# Editing a nanobody against an Hpt domain-containing protein

The target is an Hpt domain-containing protein from Lachnospiraceae.

Target sequence: MDFLEAMQKIVPDVNRTLCRFSGNQKLWERFVKKFGDDPSYSDLGKAVEENDEEGIERMAHTLKGVAANMGFDPLSEACAKLVSAVRSKKTEEYAEDWTVIQEQHGKIMDVIKDL

Starting nanobody, numbered sequentially: QVQLQESGGGLVQAGGSLRLSCAASGRIRGIWAMGWFRQAPGKEREFVAAINWSGSRTNYADSVKGRFTISRDNAKNTVYLQMNSLKPEDTAVYYCAATLKFSKSYDFDYWGQGTQVTVSS

In silico complex, binder last:
Amino acid sequence: MDFLEAMQKIVPDVNRTLCRFSGNQKLWERFVKKFGDDPSYSDLGKAVEENDEEGIERMAHTLKGVAANMGFDPLSEACAKLVSAVRSKKTEEYAEDWTVIQEQHGKIMDVIKDL
Amino acid sequence: QVQLQESGGGLVQAGGSLRLSCAASGRIRGIWAMGWFRQAPGKEREFVAAINWSGSRTNYADSVKGRFTISRDNAKNTVYLQMNSLKPEDTAVYYCAATLKFSKSYDFDYWGQGTQVTVSS
């Protein structure tokens, strides 16, 4: 699958994201491949499993930024919701927000696993 | 808003086994933990077992450790309580419970109707 074709499936605004990389498709592709090895998602999952509220906020905030930089806006927005829920102590929202993060991350990984 | 429906209760001889099931419906994606409680006649409701959202963490009352096992099937949104080596003192109405709230000590807000377990000597 062509890289830009793959990005059309998981990046809502391919042109804006490519512009963020100064039009450098190979640079963007390199960072997307590194995203597959980024520890932020697995560290967030560990914080959730350990009931580490501070770790949940920290790792969700990190993943939000990493996802935004790659153009993965649905994942970035899902992370922002969890960060907001933790900061607001809306403890009844954490599980669903984390579930959405898992779904969005899985969609991205399904697309990029063959690059 | 979570609804819980227990099943699998009944009459069993001491030393026997039963498996309780609890099907969850409604806002199931928000469930942080599920658990089982029991209430014998004239006693207060007591904790039996709990399981977290992933199934990786379980907790048991000391009185049931080694005899009861809690598990979950996320595809079916169902939690199970396998009860082995049953004793007459296990006789109670068993309630399924759930919470949507993140916490280390589960504060259950949603409850099923209960299922009767009777262990004869």

Every structure here, and every gain or loss, is computed rather than measured.

## Contacts with the target's glutamates

Q: The first step makes S56A and K101F. Ser56 (CDR2) hydrogen-bonds to target Glu49, while Lys101 (CDR3) grazes target Thr91 and Glu92. Is predicted binding worse than for the incumbent, the best design so far?

A: Yes, far worse. No reliable pose emerges. Losing a hydroxyl and a positive charge beside glutamates may both matter.

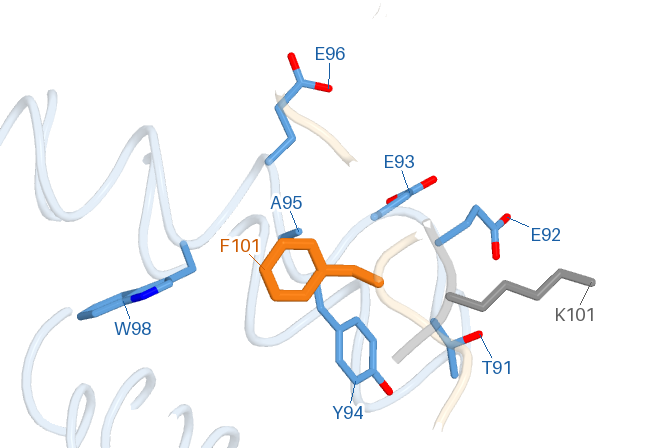
K101F overlaid on the earlier pose near target Thr91 and Glu92, with the old side chain gray, the new orange and target residues blue. Here and below, any dashes link polar atoms that lie close in one sampled model; the description keeps to bonds found in a majority of the models.

Q: Arg29 (CDR1) forms salt bridges with target Glu96 and Glu103, and Ser103 (CDR3) brushes target Asn51. What is the net effect of R29Y and S103E?

A: A large predicted loss, with no dependable pose. Tyrosine cannot form salt bridges, and the added glutamate may repel this acidic surface.

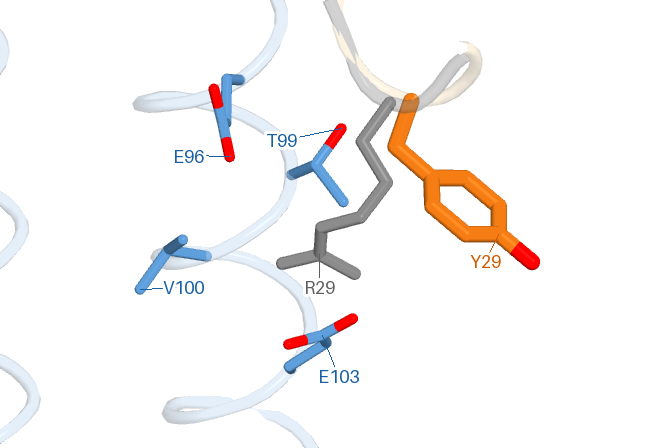
R29Y overlaid on the earlier pose near target Glu96 and Glu103.

Q: R29P replaces that arginine, and L100I replaces a CDR3 leucine resting against target Glu92. Is the variant expected to bind worse?

A: Yes, much worse, and its placement is uncertain. Proline removes the charge and may constrain CDR1.

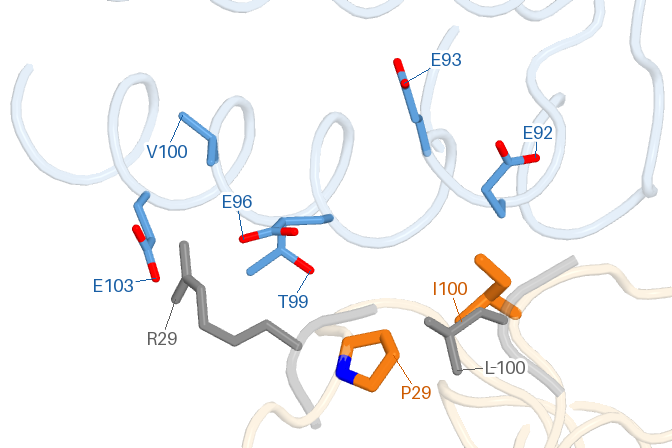
R29P and L100I overlaid on the earlier pose near target Glu92, Glu96 and Glu103.

## Around target Val48, Glu49 and Asn51

Q: In CDR2, Asn52 grazes target Glu49 and Ser54 hydrogen-bonds to it. Do N52R and S54I leave predicted binding worse?

A: No, it is better, and this becomes the incumbent. Arg52 hydrogen-bonds to target Asn51 and the Val48 backbone, while Ile54 lies against target Ala95. These contacts may outweigh packing lost by binder Trp32 and Trp53, though neither edit can be credited alone.

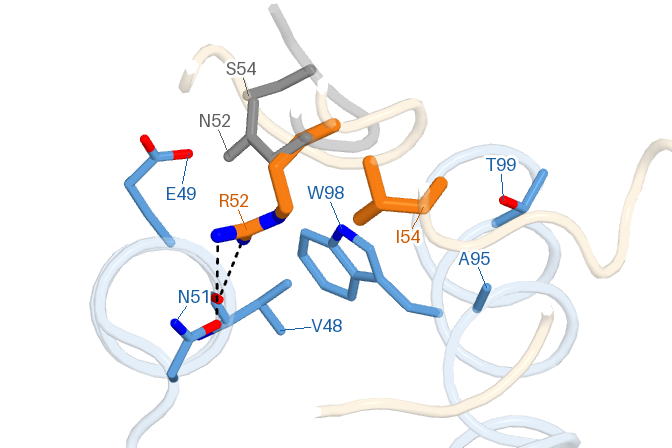
N52R and S54I near target Val48, Glu49, Asn51 and Ala95.

Q: Leu100 meets target Glu92. Phe102 (CDR3) nestles among target Asn51, Glu53, Ile56, Thr91 and Tyr94. What do L100K and F102H do overall?

A: They bring a large predicted loss. Lys100 still meets Glu92. His102 hydrogen-bonds to target Asn51 and the Val48 backbone but leaves Glu53 and Ile56, and both Arg52 and Ser56 lose hydrogen bonds. A smaller, polar ring may fill this site poorly.

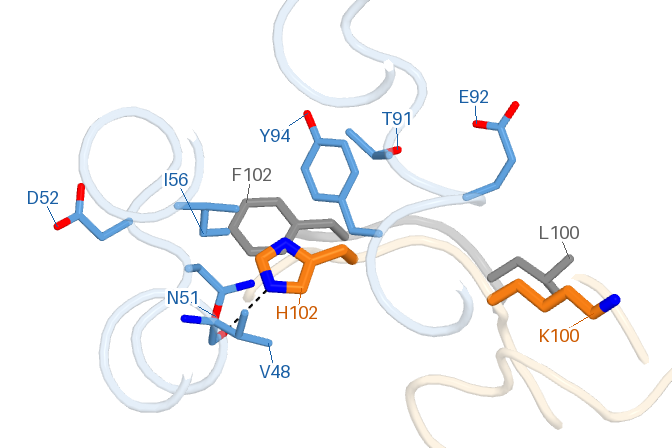
L100K and F102H near target Asn51, Ile56, Glu92 and Tyr94.

Q: Gly55 (CDR2) skims target Glu49, and Lys104 (CDR3) leans on target Asn51. With G55E and K104I, should the model bind worse?

A: Yes, far worse, with no trustworthy pose. Both edits make the binder more negative, probably a liability here.

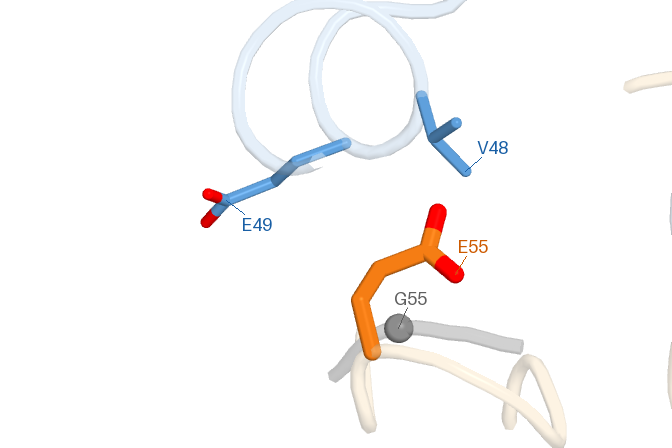
G55E near target Val48 and Glu49.

Q: R52S replaces the arginine bonded to target Val48 and Asn51, while F102Y alters the ring beside target Ile56 and Tyr94. Is predicted binding worse than the incumbent's?

A: Yes, worse. Ser52 makes no lasting contact. Tyr102 hydrogen-bonds to the target's Asn51 backbone but loses Ile56. Serine may be too short, and the ring's hydroxyl may shift CDR3.

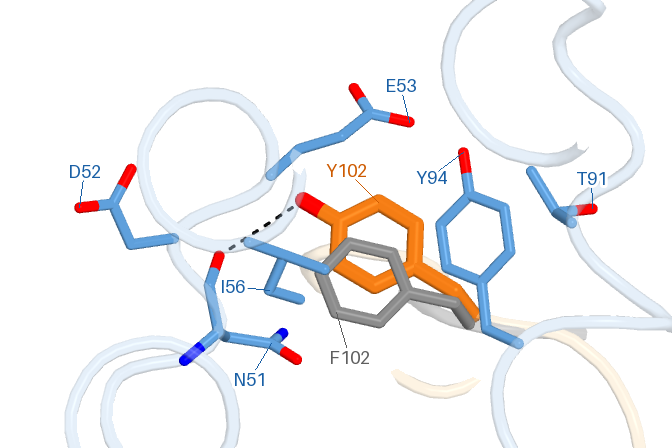
F102Y near target Asn51, Ile56 and Tyr94.

Q: Arg57 (CDR2) holds target Glu49 through a salt bridge and a hydrogen bond to its backbone, and Lys104 rests on target Asn51. What is the net effect of R57K and K104L?

A: A large predicted loss. Leu104 still meets Asn51, but Lys57 hardly reaches Glu49. Charge alone may not replace arginine's length and multiple hydrogen-bond donors.

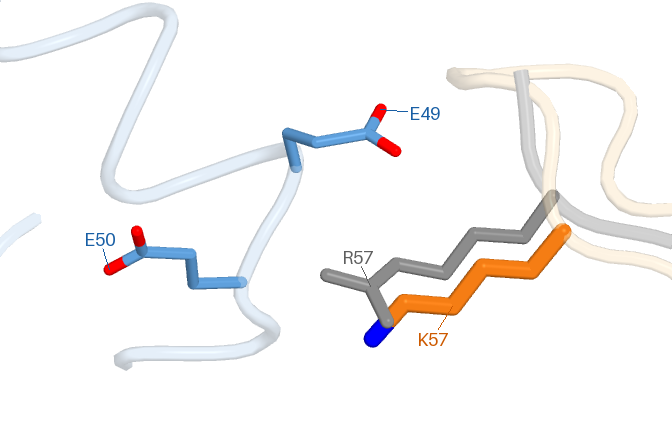
R57K near target Glu49 and Glu50.

Q: Gly55 skims target Glu49, which Ser56 bonds through both backbone and side chain. Are G55S and S56T expected to weaken binding?

A: Yes. Ser55 gains a hydrogen bond to Glu49, but Thr56 loses steady contact and Ile54 leaves target Ala95. The extra bulk may reshape the turn.

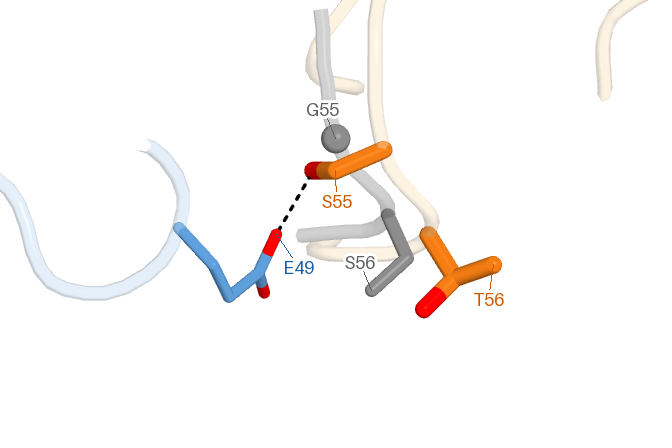
G55S and S56T near target Glu49.

Q: R29K replaces the partner of target Glu96 and Glu103, and R52S the partner of target Val48 and Asn51. Is modelled binding worse?

A: Yes, far worse. Lys29 forms neither salt bridge, and Ser52 again has no steady contact. Both may lack the necessary reach.

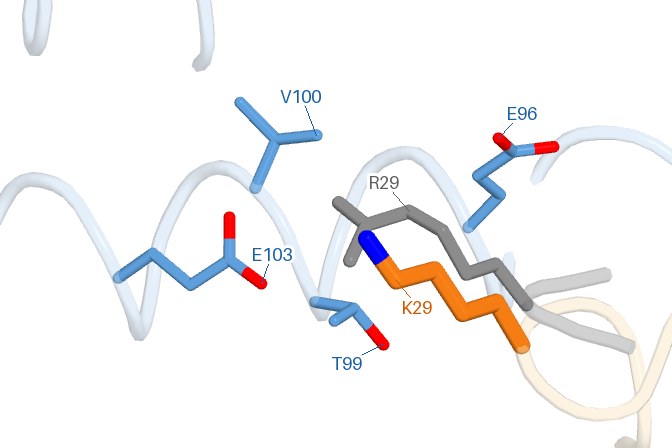
R29K near target Glu96 and Glu103.

Q: Arg52 bonds to target Val48 and Asn51, and Ser56 to target Glu49. Where do R52K and S56D leave binding?

A: At a large predicted loss. Lys52 keeps both bonds and adds one to the target's Glu49 backbone. Asp56 retains only its backbone bond, and its charge plausibly repels Glu49.

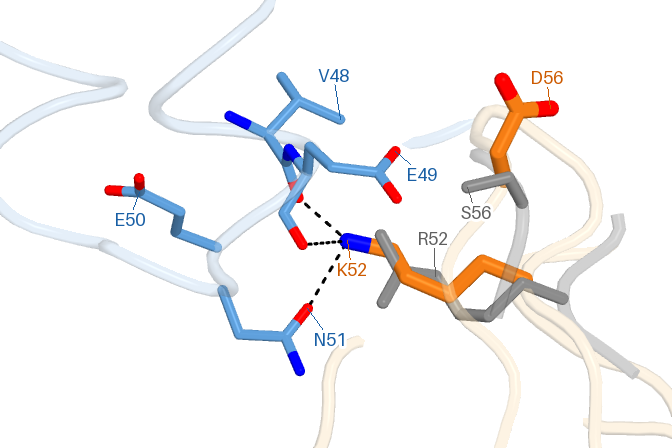
R52K and S56D near target Val48, Glu49 and Asn51.

Q: Gly55 skims target Glu49, and Arg57 pairs with it. Is a variant with G55K and R57V expected to bind worse?

A: Yes, much worse, and no convincing pose appears. Valine cannot reproduce arginine's bonds, and the turn may need glycine's flexibility.

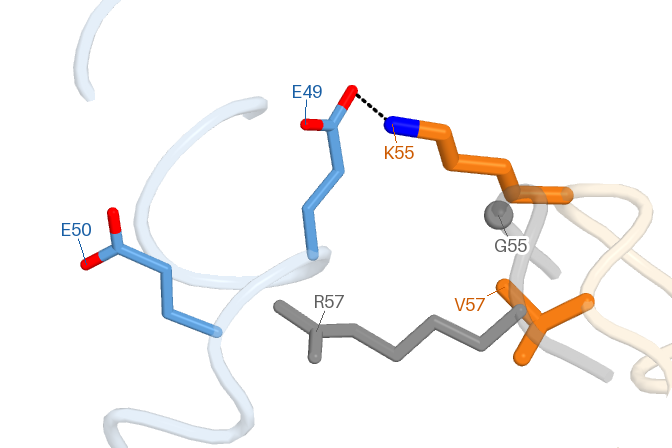
G55K and R57V near target Glu49 and Glu50.

## Along the target helices

Q: Arg52 hydrogen-bonds to target Val48 and Asn51, and Leu100 rests on target Glu92. Do R52M and L100Y make predicted binding worse?

A: No, it is better, giving a new incumbent. Met52 packs against target Val48 and Glu49, and Tyr100 against Glu92. Binder Trp32 gains target Tyr94 and Ala95, and Arg57 adds a backbone bond to Glu49. Snugger packing may explain this, though Trp32 makes those same gains in some weaker variants and neither edit is tested alone.

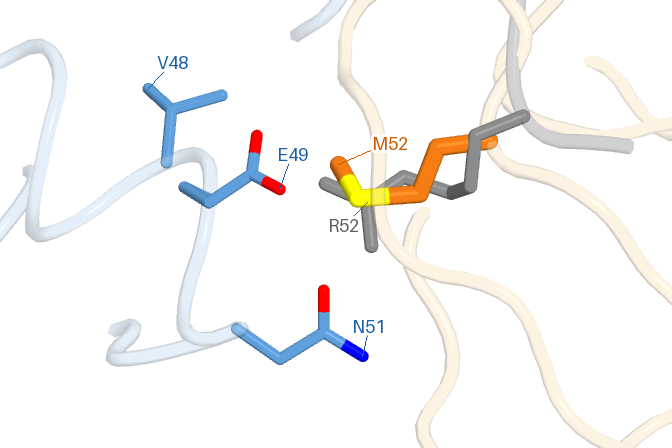
R52M near target Val48, Glu49 and Asn51.

Q: Arg29 bridges target Glu96 and Glu103, while Arg57 now hydrogen-bonds to target Glu49 and Asn51. What is the net effect of R29K and R57H?

A: A large predicted loss. Lys29 touches Glu96 without either salt bridge, and His57 only grazes Glu49. Both sites seem to need arginine's long, branched tip.

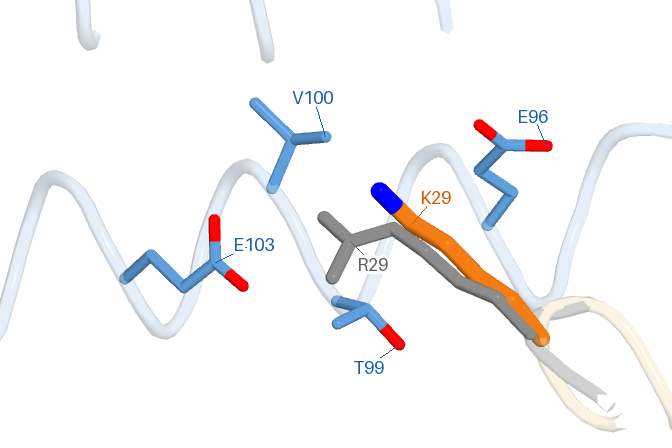
R29K near target Glu96, Thr99 and Glu103.

Q: Ile54 lies against target Ala95, and Gly55 skims target Glu49. With I54V and G55Y, should modelled binding be worse?

A: Yes, worse. Val54 meets target Trp98. Tyr55 spreads over target Gly45, Val48, Glu49 and Trp98, bonding to the Gly45 backbone. However, Ser56 loses both bonds to Glu49 and Arg57 loses one, so the new packing apparently comes at the turn's expense.

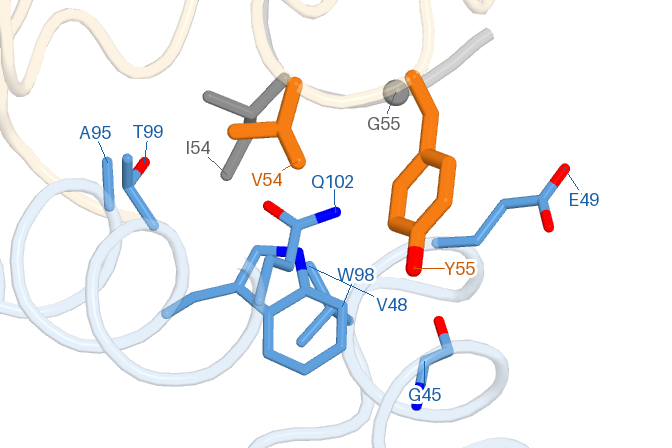
I54V and G55Y near target Gly45, Glu49, Ala95 and Trp98.

Q: R29G replaces the arginine facing target Glu96 and Glu103, and S56D the serine bonded to target Glu49. Is predicted binding worse than the incumbent's?

A: Yes, far worse, with no reliable pose. Removing a positive charge and adding a negative one probably suits neither acidic patch.

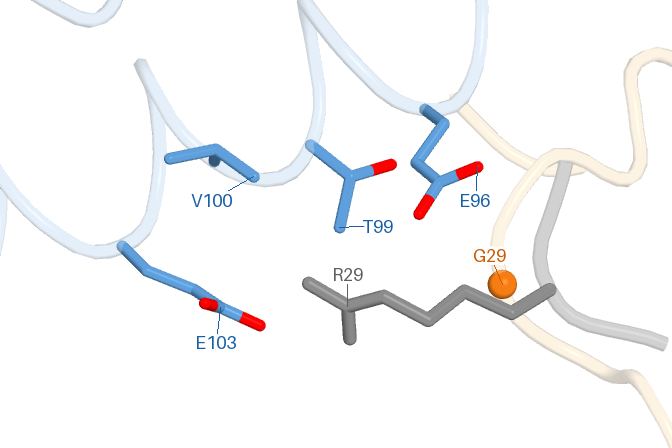
R29G near target Glu96 and Glu103.

## What this target wants

The best design carries N52M, S54I and L100Y. It has a confidently modelled interface and is predicted to bind far better than the start.

Final sequence: QVQLQESGGGLVQAGGSLRLSCAASGRIRGIWAMGWFRQAPGKEREFVAAIMWIGSRTNYADSVKGRFTISRDNAKNTVYLQMNSLKPEDTAVYYCAATYKFSKSYDFDYWGQGTQVTVSS

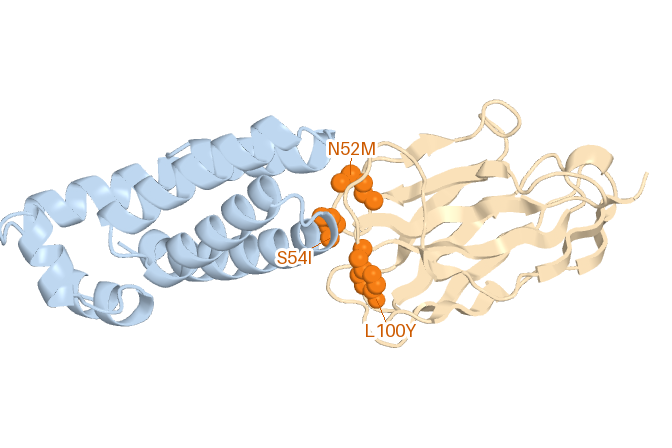
The final complex, with the target pale blue, the binder pale orange and side chains that differ from the start as orange spheres.

Because edits come in pairs, single-position preferences are inferences. The predictions favor binder Arg29 against target Glu96 and Glu103, and a Gly55–Ser56–Arg57 turn whose serine and arginine hydrogen-bond to target Glu49.

They also favor nonpolar packing: binder Trp32, Met52 and Ile54 over the target patch around Val48 and Ala95, Tyr100 on target Glu92, and Phe102 beside target Tyr94, with its backbone bonded to target Thr91. Binder Lys101 and Lys104 are best kept against target Glu92 and Asn51.

They disfavor added acidic residues, any side chain tried at binder position 55, serine at 52, more polar rings at 102, and replacing Arg29 or Arg57, even with lysine.